Student: The target is PurS, a subunit of phosphoribosylformylglycinamidine synthase from Thermotoga maritima.

Target sequence: MPLFKFAIDVQYRSNVRDPRGETIERVLREEKGLPVKKLRLGKSIHLEVEAENKEKAYEIVKKACEELLVNPVVEEYEVREL

Starting nanobody, numbered sequentially along the chain: QVQLVESGGGMVQPGGSLRLSCAASGFLVIFAKMSWVRRAPGKGPEWVSTISGASSYIYYADSVKGRFTISRDNAKNTLYLQMNSLKPEDTALYYCARPILGTDDIDEFTHWGQGTQVTVSS

The predicted pose of the binder on its target:
Amino acid sequence: MPLFKFAIDVQYRSNVRDPRGETIERVLREEKGLPVKKLRLGKSIHLEVEAENKEKAYEIVKKACEELLVNPVVEEYEVREL
Amino acid sequence: QVQLVESGGGMVQPGGSLRLSCAASGFLVIFAKMSWVRRAPGKGPEWVSTISGASSYIYYADSVKGRFTISRDNAKNTLYLQMNSLKPEDTALYYCARPILGTDDIDEFTHWGQGTQVTVSS
């Protein structure tokens, strides 16, 4: 069965505050003197999928994201084929 | 590697319709947050519409709401903008673009196509 490789990038939606990112940004600016702005944390998930073809692999990735990997209330995601 | 190629622009009369296409390569449109942006002659970029990954939300600028529809076709890895009831002020170079995930700030969009010209004139 073929293997398909993906990266899933997950971030808070644009209108959702990221308190951890805001704290890191403040420390970088105030304690390290680095002029950084708009710092937001996210996660990158790499995985391989066993599927008959690429279309079936897409369905599996979408289901994994919707059922566990991504909180649709506050997060958004995108998938890159590797 | 990431490429965006717009097409479907042209000249139309006021009240007319056009459908723009954005063929994407190097990533999966179905899972991507994508936007349409336009630049009128001598003006800066104006955000038009955004569709989220898996189409969980869709937004439009007030100036086009009710007249334009953003969509995508998974099989063709293509983003669309259906433009109806076109007005002279819609005349612009139209781009598809990739926002940075987690922000809608147009200054932060990472990839742009070369654009397709739409001209609305009598």

Tutor: Every structure and binding outcome here is a computed prediction, not a measurement.

Student: What happens with the nanobody edits Leu28 to Tyr in CDR1 and Leu101 to His in CDR3?

Tutor: The mutant ranks as poorly as the starting design. Neither has a reliable placement on the target, so there are no contacts to compare.

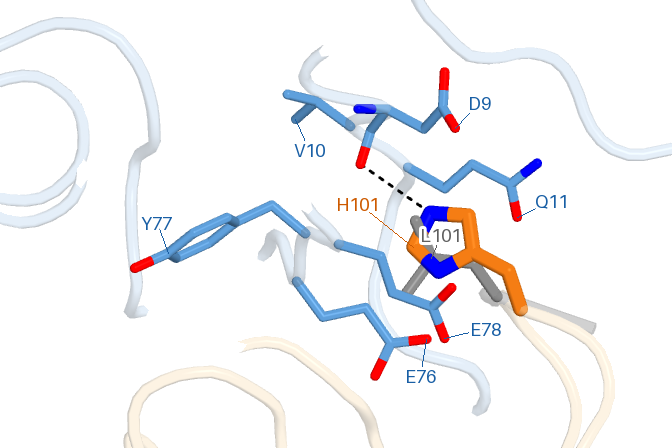
Leu101 to His, with the old side chain gray, the new one orange, and target residues Asp9 to Gln11 and Glu76 to Glu78 blue. Here and below, any dashes link polar atoms that lie close in one sampled model; the description keeps to bonds found in a majority of the models.

Student: And Tyr57 to Asp in CDR2 with Arg98 to Ala in CDR3?

Tutor: Predicted binding is unchanged. The binder becomes more negative but still finds no convincing fit.

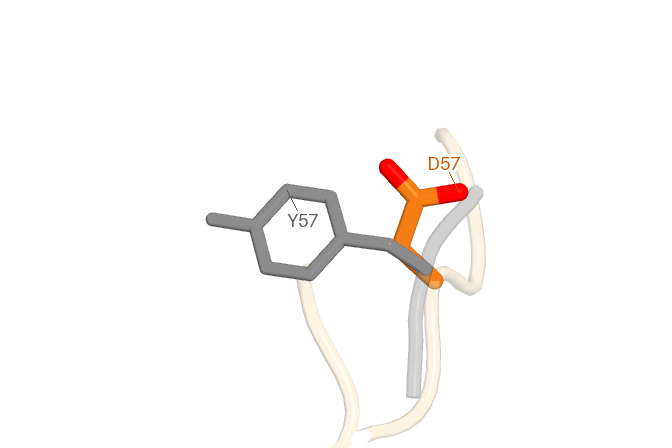
Tyr57 to Asp, with the old binder overlaid on the new pose and no target residue within drawing range.

Student: What about Phe31 to Trp in CDR1, Ser56 to Tyr in CDR2 and Leu101 to Arg?

Tutor: It ranks just as low. Added aromatic bulk and a positive charge leave the placement uncertain.

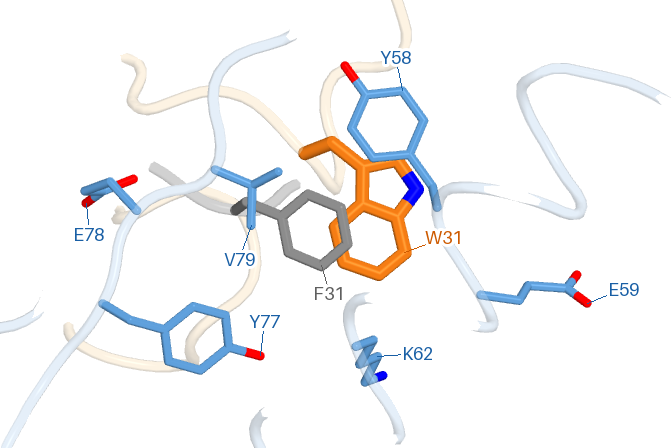
Phe31 to Trp, with target residues including Tyr58, Lys62 and Val79.

Student: Tyr57 to Arg with Gly102 to Asn in CDR3?

Tutor: Predicted binding stays equally poor, and no dependable interface emerges with these more polar residues.

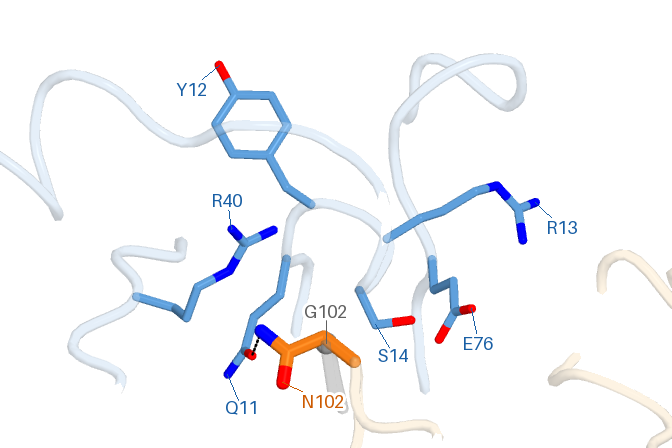
Gly102 to Asn, with target Gln11 to Ser14, Arg40 and Glu76.

Student: How about Leu28 to Val and Lys33 to Tyr in CDR1, plus Leu101 to Lys?

Tutor: The ranking does not move. Shifting a positive charge from CDR1 to CDR3 leaves the pose unresolved, and the starting design remains the parent sequence.

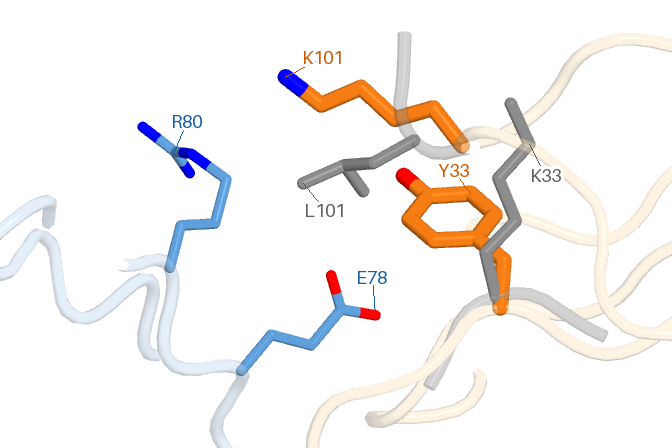
Leu101 to Lys and Lys33 to Tyr, with target Glu78 and Arg80 and the old binder overlaid on the new pose.

Student: What do Leu28 to Asn and, in CDR2, Gly53 to Ala do?

Tutor: Predicted binding is improved, and this mutant becomes the parent sequence. It has a defined pose, with Asn28 grazing target Glu81 and Ala53 brushing target Tyr58, Tyr77 and Glu78. Such faint contacts hardly explain the gain. Alanine may restrain the loop, or asparagine may suit a polar edge, but neither edit is tested alone.

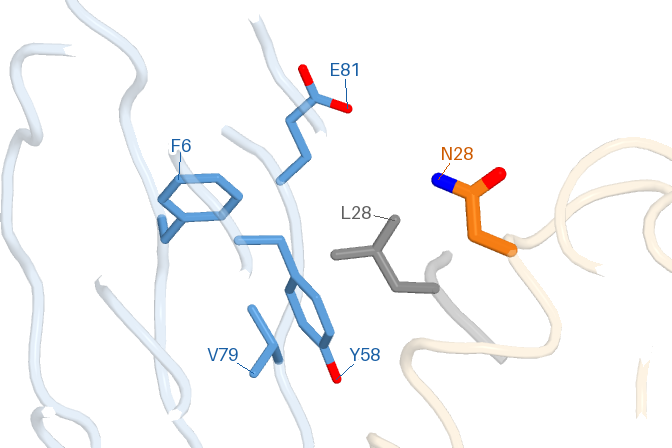
Leu28 to Asn, with target Phe6, Tyr58, Val79 and Glu81.

Student: From there, what about Ala32 to Ser in CDR1, Ala54 to Gly in CDR2 and Glu108 to Leu in CDR3?

Tutor: The modelled interaction gets stronger, and all three edits are carried forward. Ser32, like the alanine, only skims target Glu78. Ala54 rests against the target's helix at Tyr58 and Lys62, with a backbone hydrogen bond to Tyr58, whereas Gly54 just brushes those residues and Tyr77. Leu108 gives up the glutamate's salt bridge to target Lys38 and finds no lasting partner.

Elsewhere, binder Ile30 gains contact with target Tyr58, but binder Arg98 and Asp105 lose salt bridges and Asp104 stops leaning on target Ser14. With so much lost, the contacts do not account for the improvement.

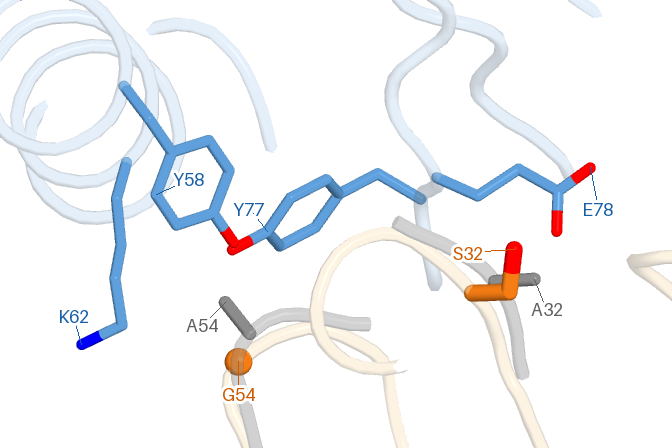
Ala54 to Gly and Ala32 to Ser, with target Tyr58, Lys62, Tyr77 and Glu78.

Student: What follows from Phe31 to Gln with Gly54 to Met?

Tutor: This mutant is predicted to bind far more weakly and has no reliable pose. In the parent sequence, Phe31 nestles against target Phe6, Tyr58 and Val79, and its backbone hydrogen-bonds to that of Val79. Glutamine probably suits this hydrophobic patch poorly, though methionine might also crowd the helix.

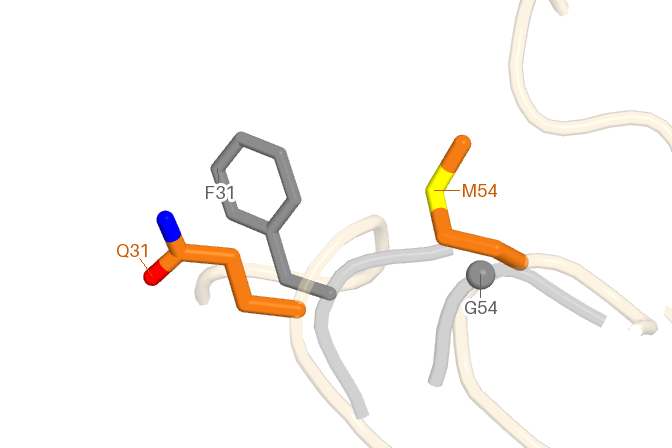
Phe31 to Gln and Gly54 to Met, with the old binder overlaid on the new pose and no target residue near enough to draw.

Student: And Tyr57 to Leu with Thr103 to Gln in CDR3?

Tutor: It ranks far lower, and the placement becomes uncertain. In the parent sequence, Tyr57 lies against target Pro72, while Thr103 only grazes target Ser14 and Glu76. Aromatic rings stack well on proline, so losing the ring may matter, but either edit could be responsible.

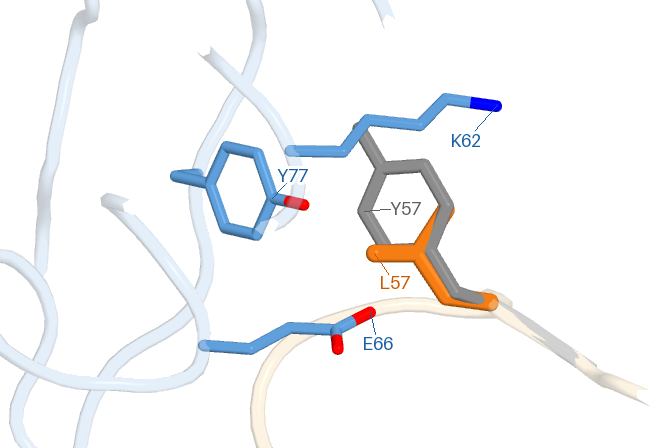
Tyr57 to Leu, with target Lys62, Glu66 and Tyr77 and the old binder overlaid on the new pose.

Student: Tyr57 to Trp with Gly102 to Arg?

Tutor: Predicted binding is sharply reduced, with no settled pose even though position 57 stays aromatic. The backbone of Gly102 hydrogen-bonds to target Glu76 in the parent sequence, and a long side chain might prevent that close approach. Tryptophan's bulk could also interfere.

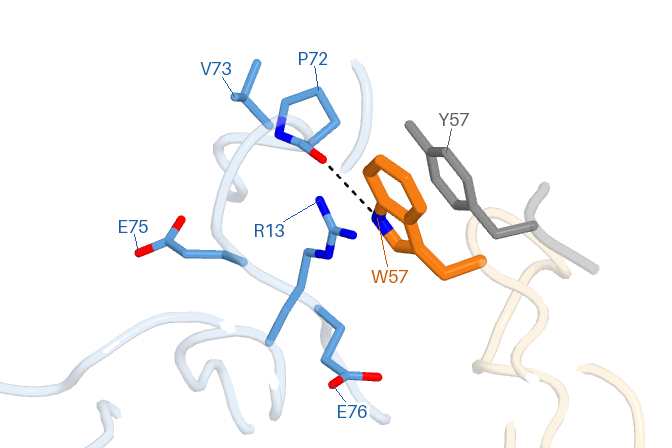
Tyr57 to Trp, with target Arg13, Pro72, Val73, Glu75 and Glu76.

Student: How do Ala53 to Leu and Tyr57 to Ala fare?

Tutor: The modelled interaction gets weaker, though a pose survives. Ala53 sits against Tyr77 and Glu78 on a target strand, and leucine extends that contact to Val79. Ala57 loses touch with target Pro72.

Binder Phe31, Asn74 and Arg98 gain contacts, but binder Lys33 no longer lies against target Glu76, and binder Ser56 and Tyr59 lose hydrogen bonds to target Glu66 and Arg13. The gains apparently do not cover the losses.

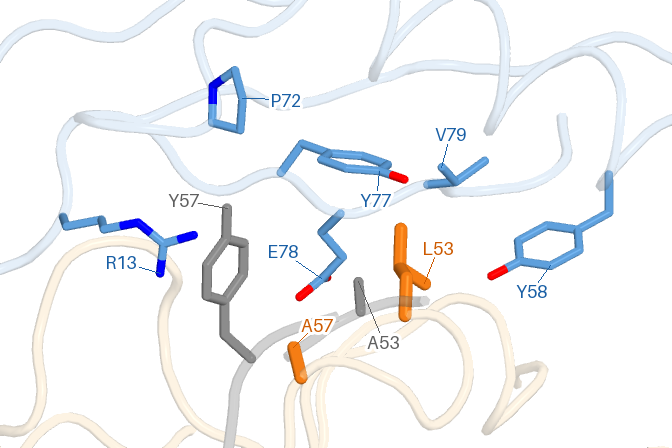
Ala53 to Leu and Tyr57 to Ala, with target residues including Pro72, Tyr77, Glu78 and Val79.

Student: What about Phe31 to Asp with Tyr57 to Trp?

Tutor: This is expected to be a much weaker binder, and it cannot be placed reliably. Aspartate puts a charge where the phenyl ring meets the target's hydrophobic patch, which is plausibly costly. The tryptophan, replacing the tyrosine beside target Pro72, may share the blame.

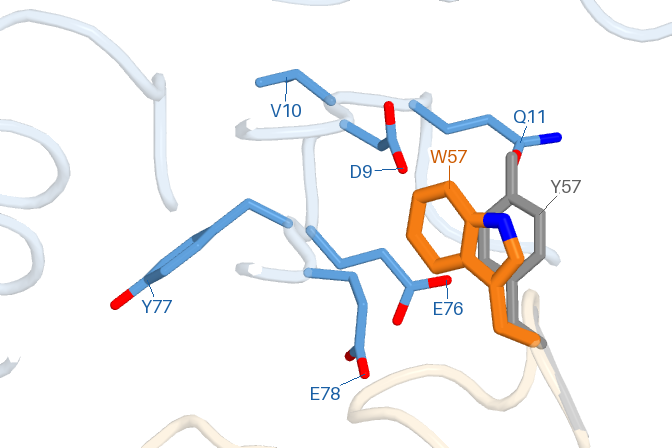
Tyr57 to Trp, with target Asp9 to Gln11 and Glu76 to Glu78 and the old binder overlaid on the new pose.

Student: And Tyr57 to Leu with Gly102 to Ser?

Tutor: It ranks far below the parent sequence, again without a dependable pose. Even a small side chain at 102 might disturb the backbone bond to target Glu76. However, Leu57 also appears in an earlier mutant that loses its pose, so the glycine's importance remains an inference.

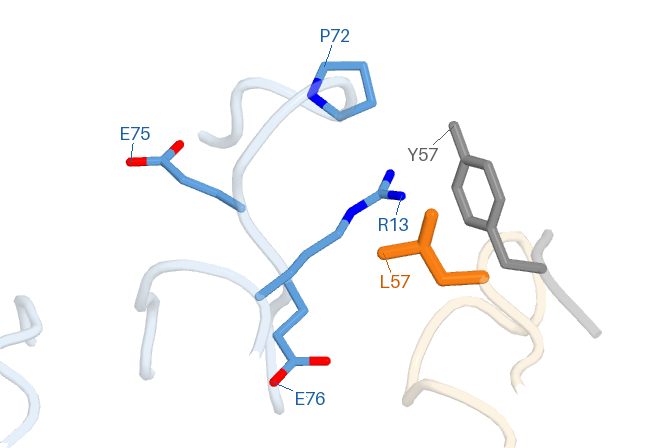
Tyr57 to Leu, with target Arg13, Pro72, Glu75 and Glu76.

Student: What does Ser55 to Lys in CDR2 do alone?

Tutor: Predicted binding is essentially unchanged, so the serine stays. Ser55 has no steady partner, while lysine lies against target Glu66 and makes a backbone hydrogen bond to it. Binder Phe31, Ser32 and Tyr57 gain contacts too, but Ser56 loses its bond to target Glu66, and binder Ile30 and Ala53 lose some packing. The trade seems even.

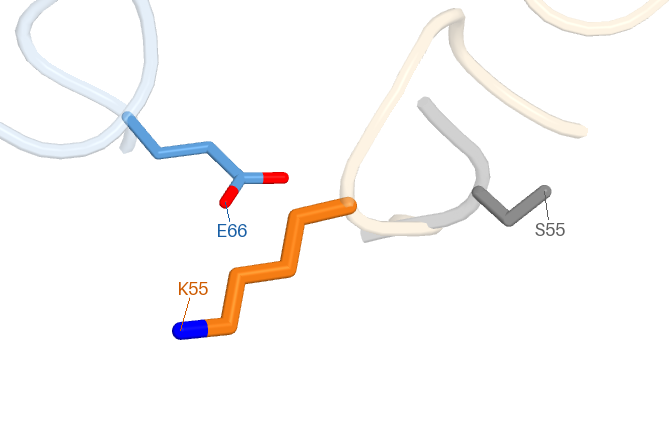
Ser55 to Lys, with target Glu66 and the old binder overlaid on the new pose.

Student: And Ile30 to Tyr in CDR1?

Tutor: This mutant is predicted to bind more tightly and becomes the parent sequence. Isoleucine contacts target Tyr58, whereas tyrosine rests on Lys62, one helical turn along, perhaps against the lysine's hydrocarbon stem. Binder Asn28 now meets target Tyr58, and Phe31 adds target Lys62 and Tyr77.

In CDR2, Ala53, Ser56 and Tyr57 lose their respective contacts with target Glu78, Glu66 and Pro72. This single edit earns the credit, possibly by seating CDR1 better overall.

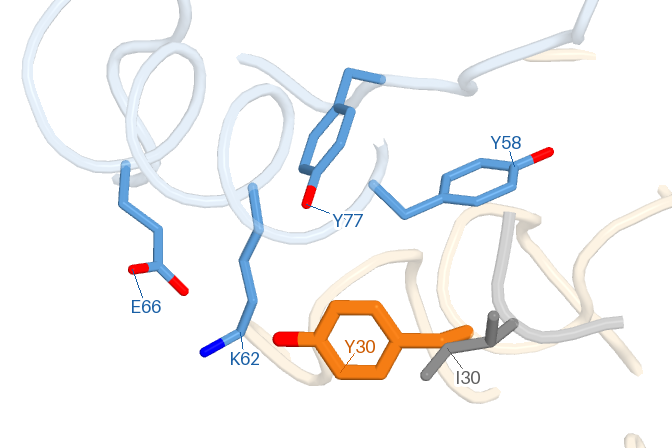
Ile30 to Tyr, with target Tyr58, Lys62, Glu66 and Tyr77.

Student: What happens with Tyr30 to Trp and, in CDR3, Asp104 to Ser?

Tutor: Predicted binding is greatly reduced, and the pose is no longer trustworthy. The edits replace both the ring resting on target Lys62 and the aspartate that hydrogen-bonds to target Ser14. Tryptophan may be too large, or serine too short; this mutant cannot tell us which.

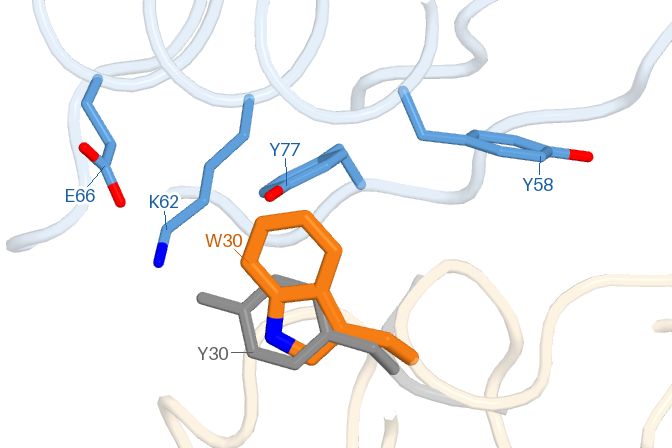
Tyr30 to Trp, with target Tyr58, Lys62, Glu66 and Tyr77.

Student: How about Ser56 to Gly with Tyr57 to Arg?

Tutor: It ranks slightly higher, so both edits enter the parent sequence. Ser56 only brushes target Pro72, and glycine has no steady contact. Tyr57 by now lies against target Arg13 and Glu76 and hydrogen-bonds to the latter. Arginine keeps only the Arg13 contact, bringing like charges close. Arginines can stack despite their repulsion, and glycine may relax the loop, but the contacts do not clearly explain the small gain.

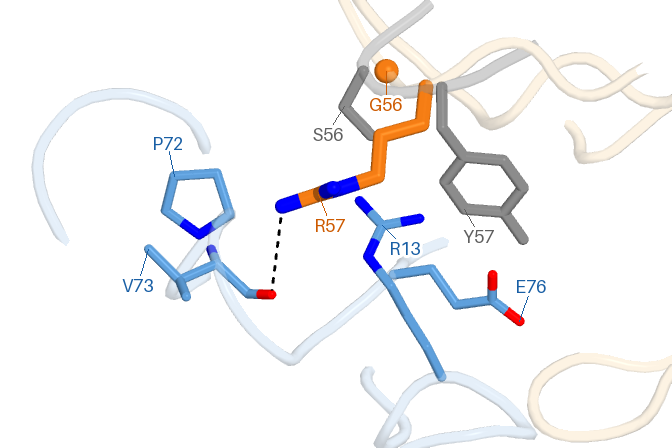
Tyr57 to Arg and Ser56 to Gly, with target Arg13, Pro72, Val73 and Glu76.

Student: And Tyr30 to Glu with Ser52 to Gln in CDR2?

Tutor: The modelled interaction gets stronger, and both edits are kept. Glu30 replaces ring packing with a salt bridge to target Lys62. Where Ser52 has no stable partner, the longer glutamine reaches target Glu76, lying against it and forming a hydrogen bond.

Binder Lys33 gains a backbone hydrogen bond to target Glu78, and Ser55 now bonds to target Glu66. Binder Ala53 loses its packing with target Tyr77, and Arg98 its salt bridge to target Glu78. Better polar pairing is a likely reason for the gain, though the edits' shares cannot be separated.

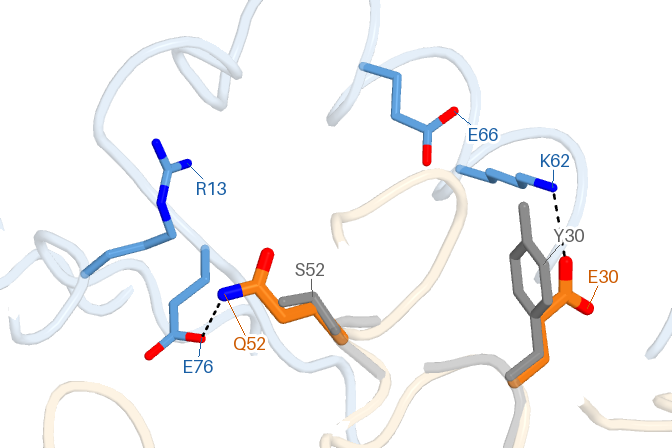
Ser52 to Gln and Tyr30 to Glu, with target Arg13, Lys62, Glu66 and Glu76.

Student: Which design comes out best overall?

Tutor: That last mutant, which ranks far above the start and has a confidently predicted interface. It carries Asn28, Glu30, Ser32, Gln52, Ala53, Gly54, Gly56, Arg57 and Leu108.

Final sequence: QVQLVESGGGMVQPGGSLRLSCAASGFNVEFSKMSWVRRAPGKGPEWVSTIQAGSGRIYYADSVKGRFTISRDNAKNTLYLQMNSLKPEDTALYYCARPILGTDDIDLFTHWGQGTQVTVSS

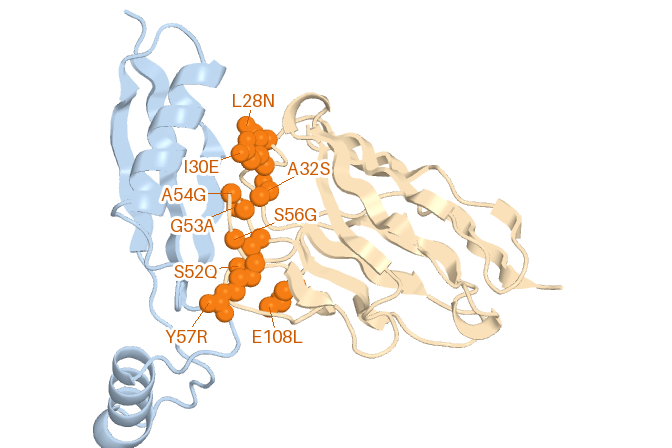
The whole final complex, with the target pale blue, the binder pale orange and side chains that differ from the start as orange spheres.

Student: So what does this target want from a binder?

Tutor: The predictions favor hydrophobic anchors surrounded by polar partners. Binder Phe31 spans the target's helix and strand at Tyr58, Lys62, Tyr77 and Val79, while Leu101 covers target Asp9 to Gln11 and Glu76 to Glu78.

Along the helix, they favor Asn28 against target Tyr58, an acidic residue at 30 facing target Lys62, with tyrosine also serving, and a hydrogen-bonding residue at 55 for target Glu66. Target Glu76 is the polar hub, met by the binder's positive Lys33, the amide of Gln52 and the backbone of Gly102. On the target's loops, Arg13, Ser14 and the Val73 backbone hydrogen-bond with binder Tyr59, Asp104 and Arg57, respectively.

The predictions lean toward small residues at binder positions 53, 54 and 102. They disfavor mutants with glutamine or aspartate at 31, tryptophan at 30, serine at 104, or leucine, tryptophan or alanine at 57, although each of those warnings comes from combined edits.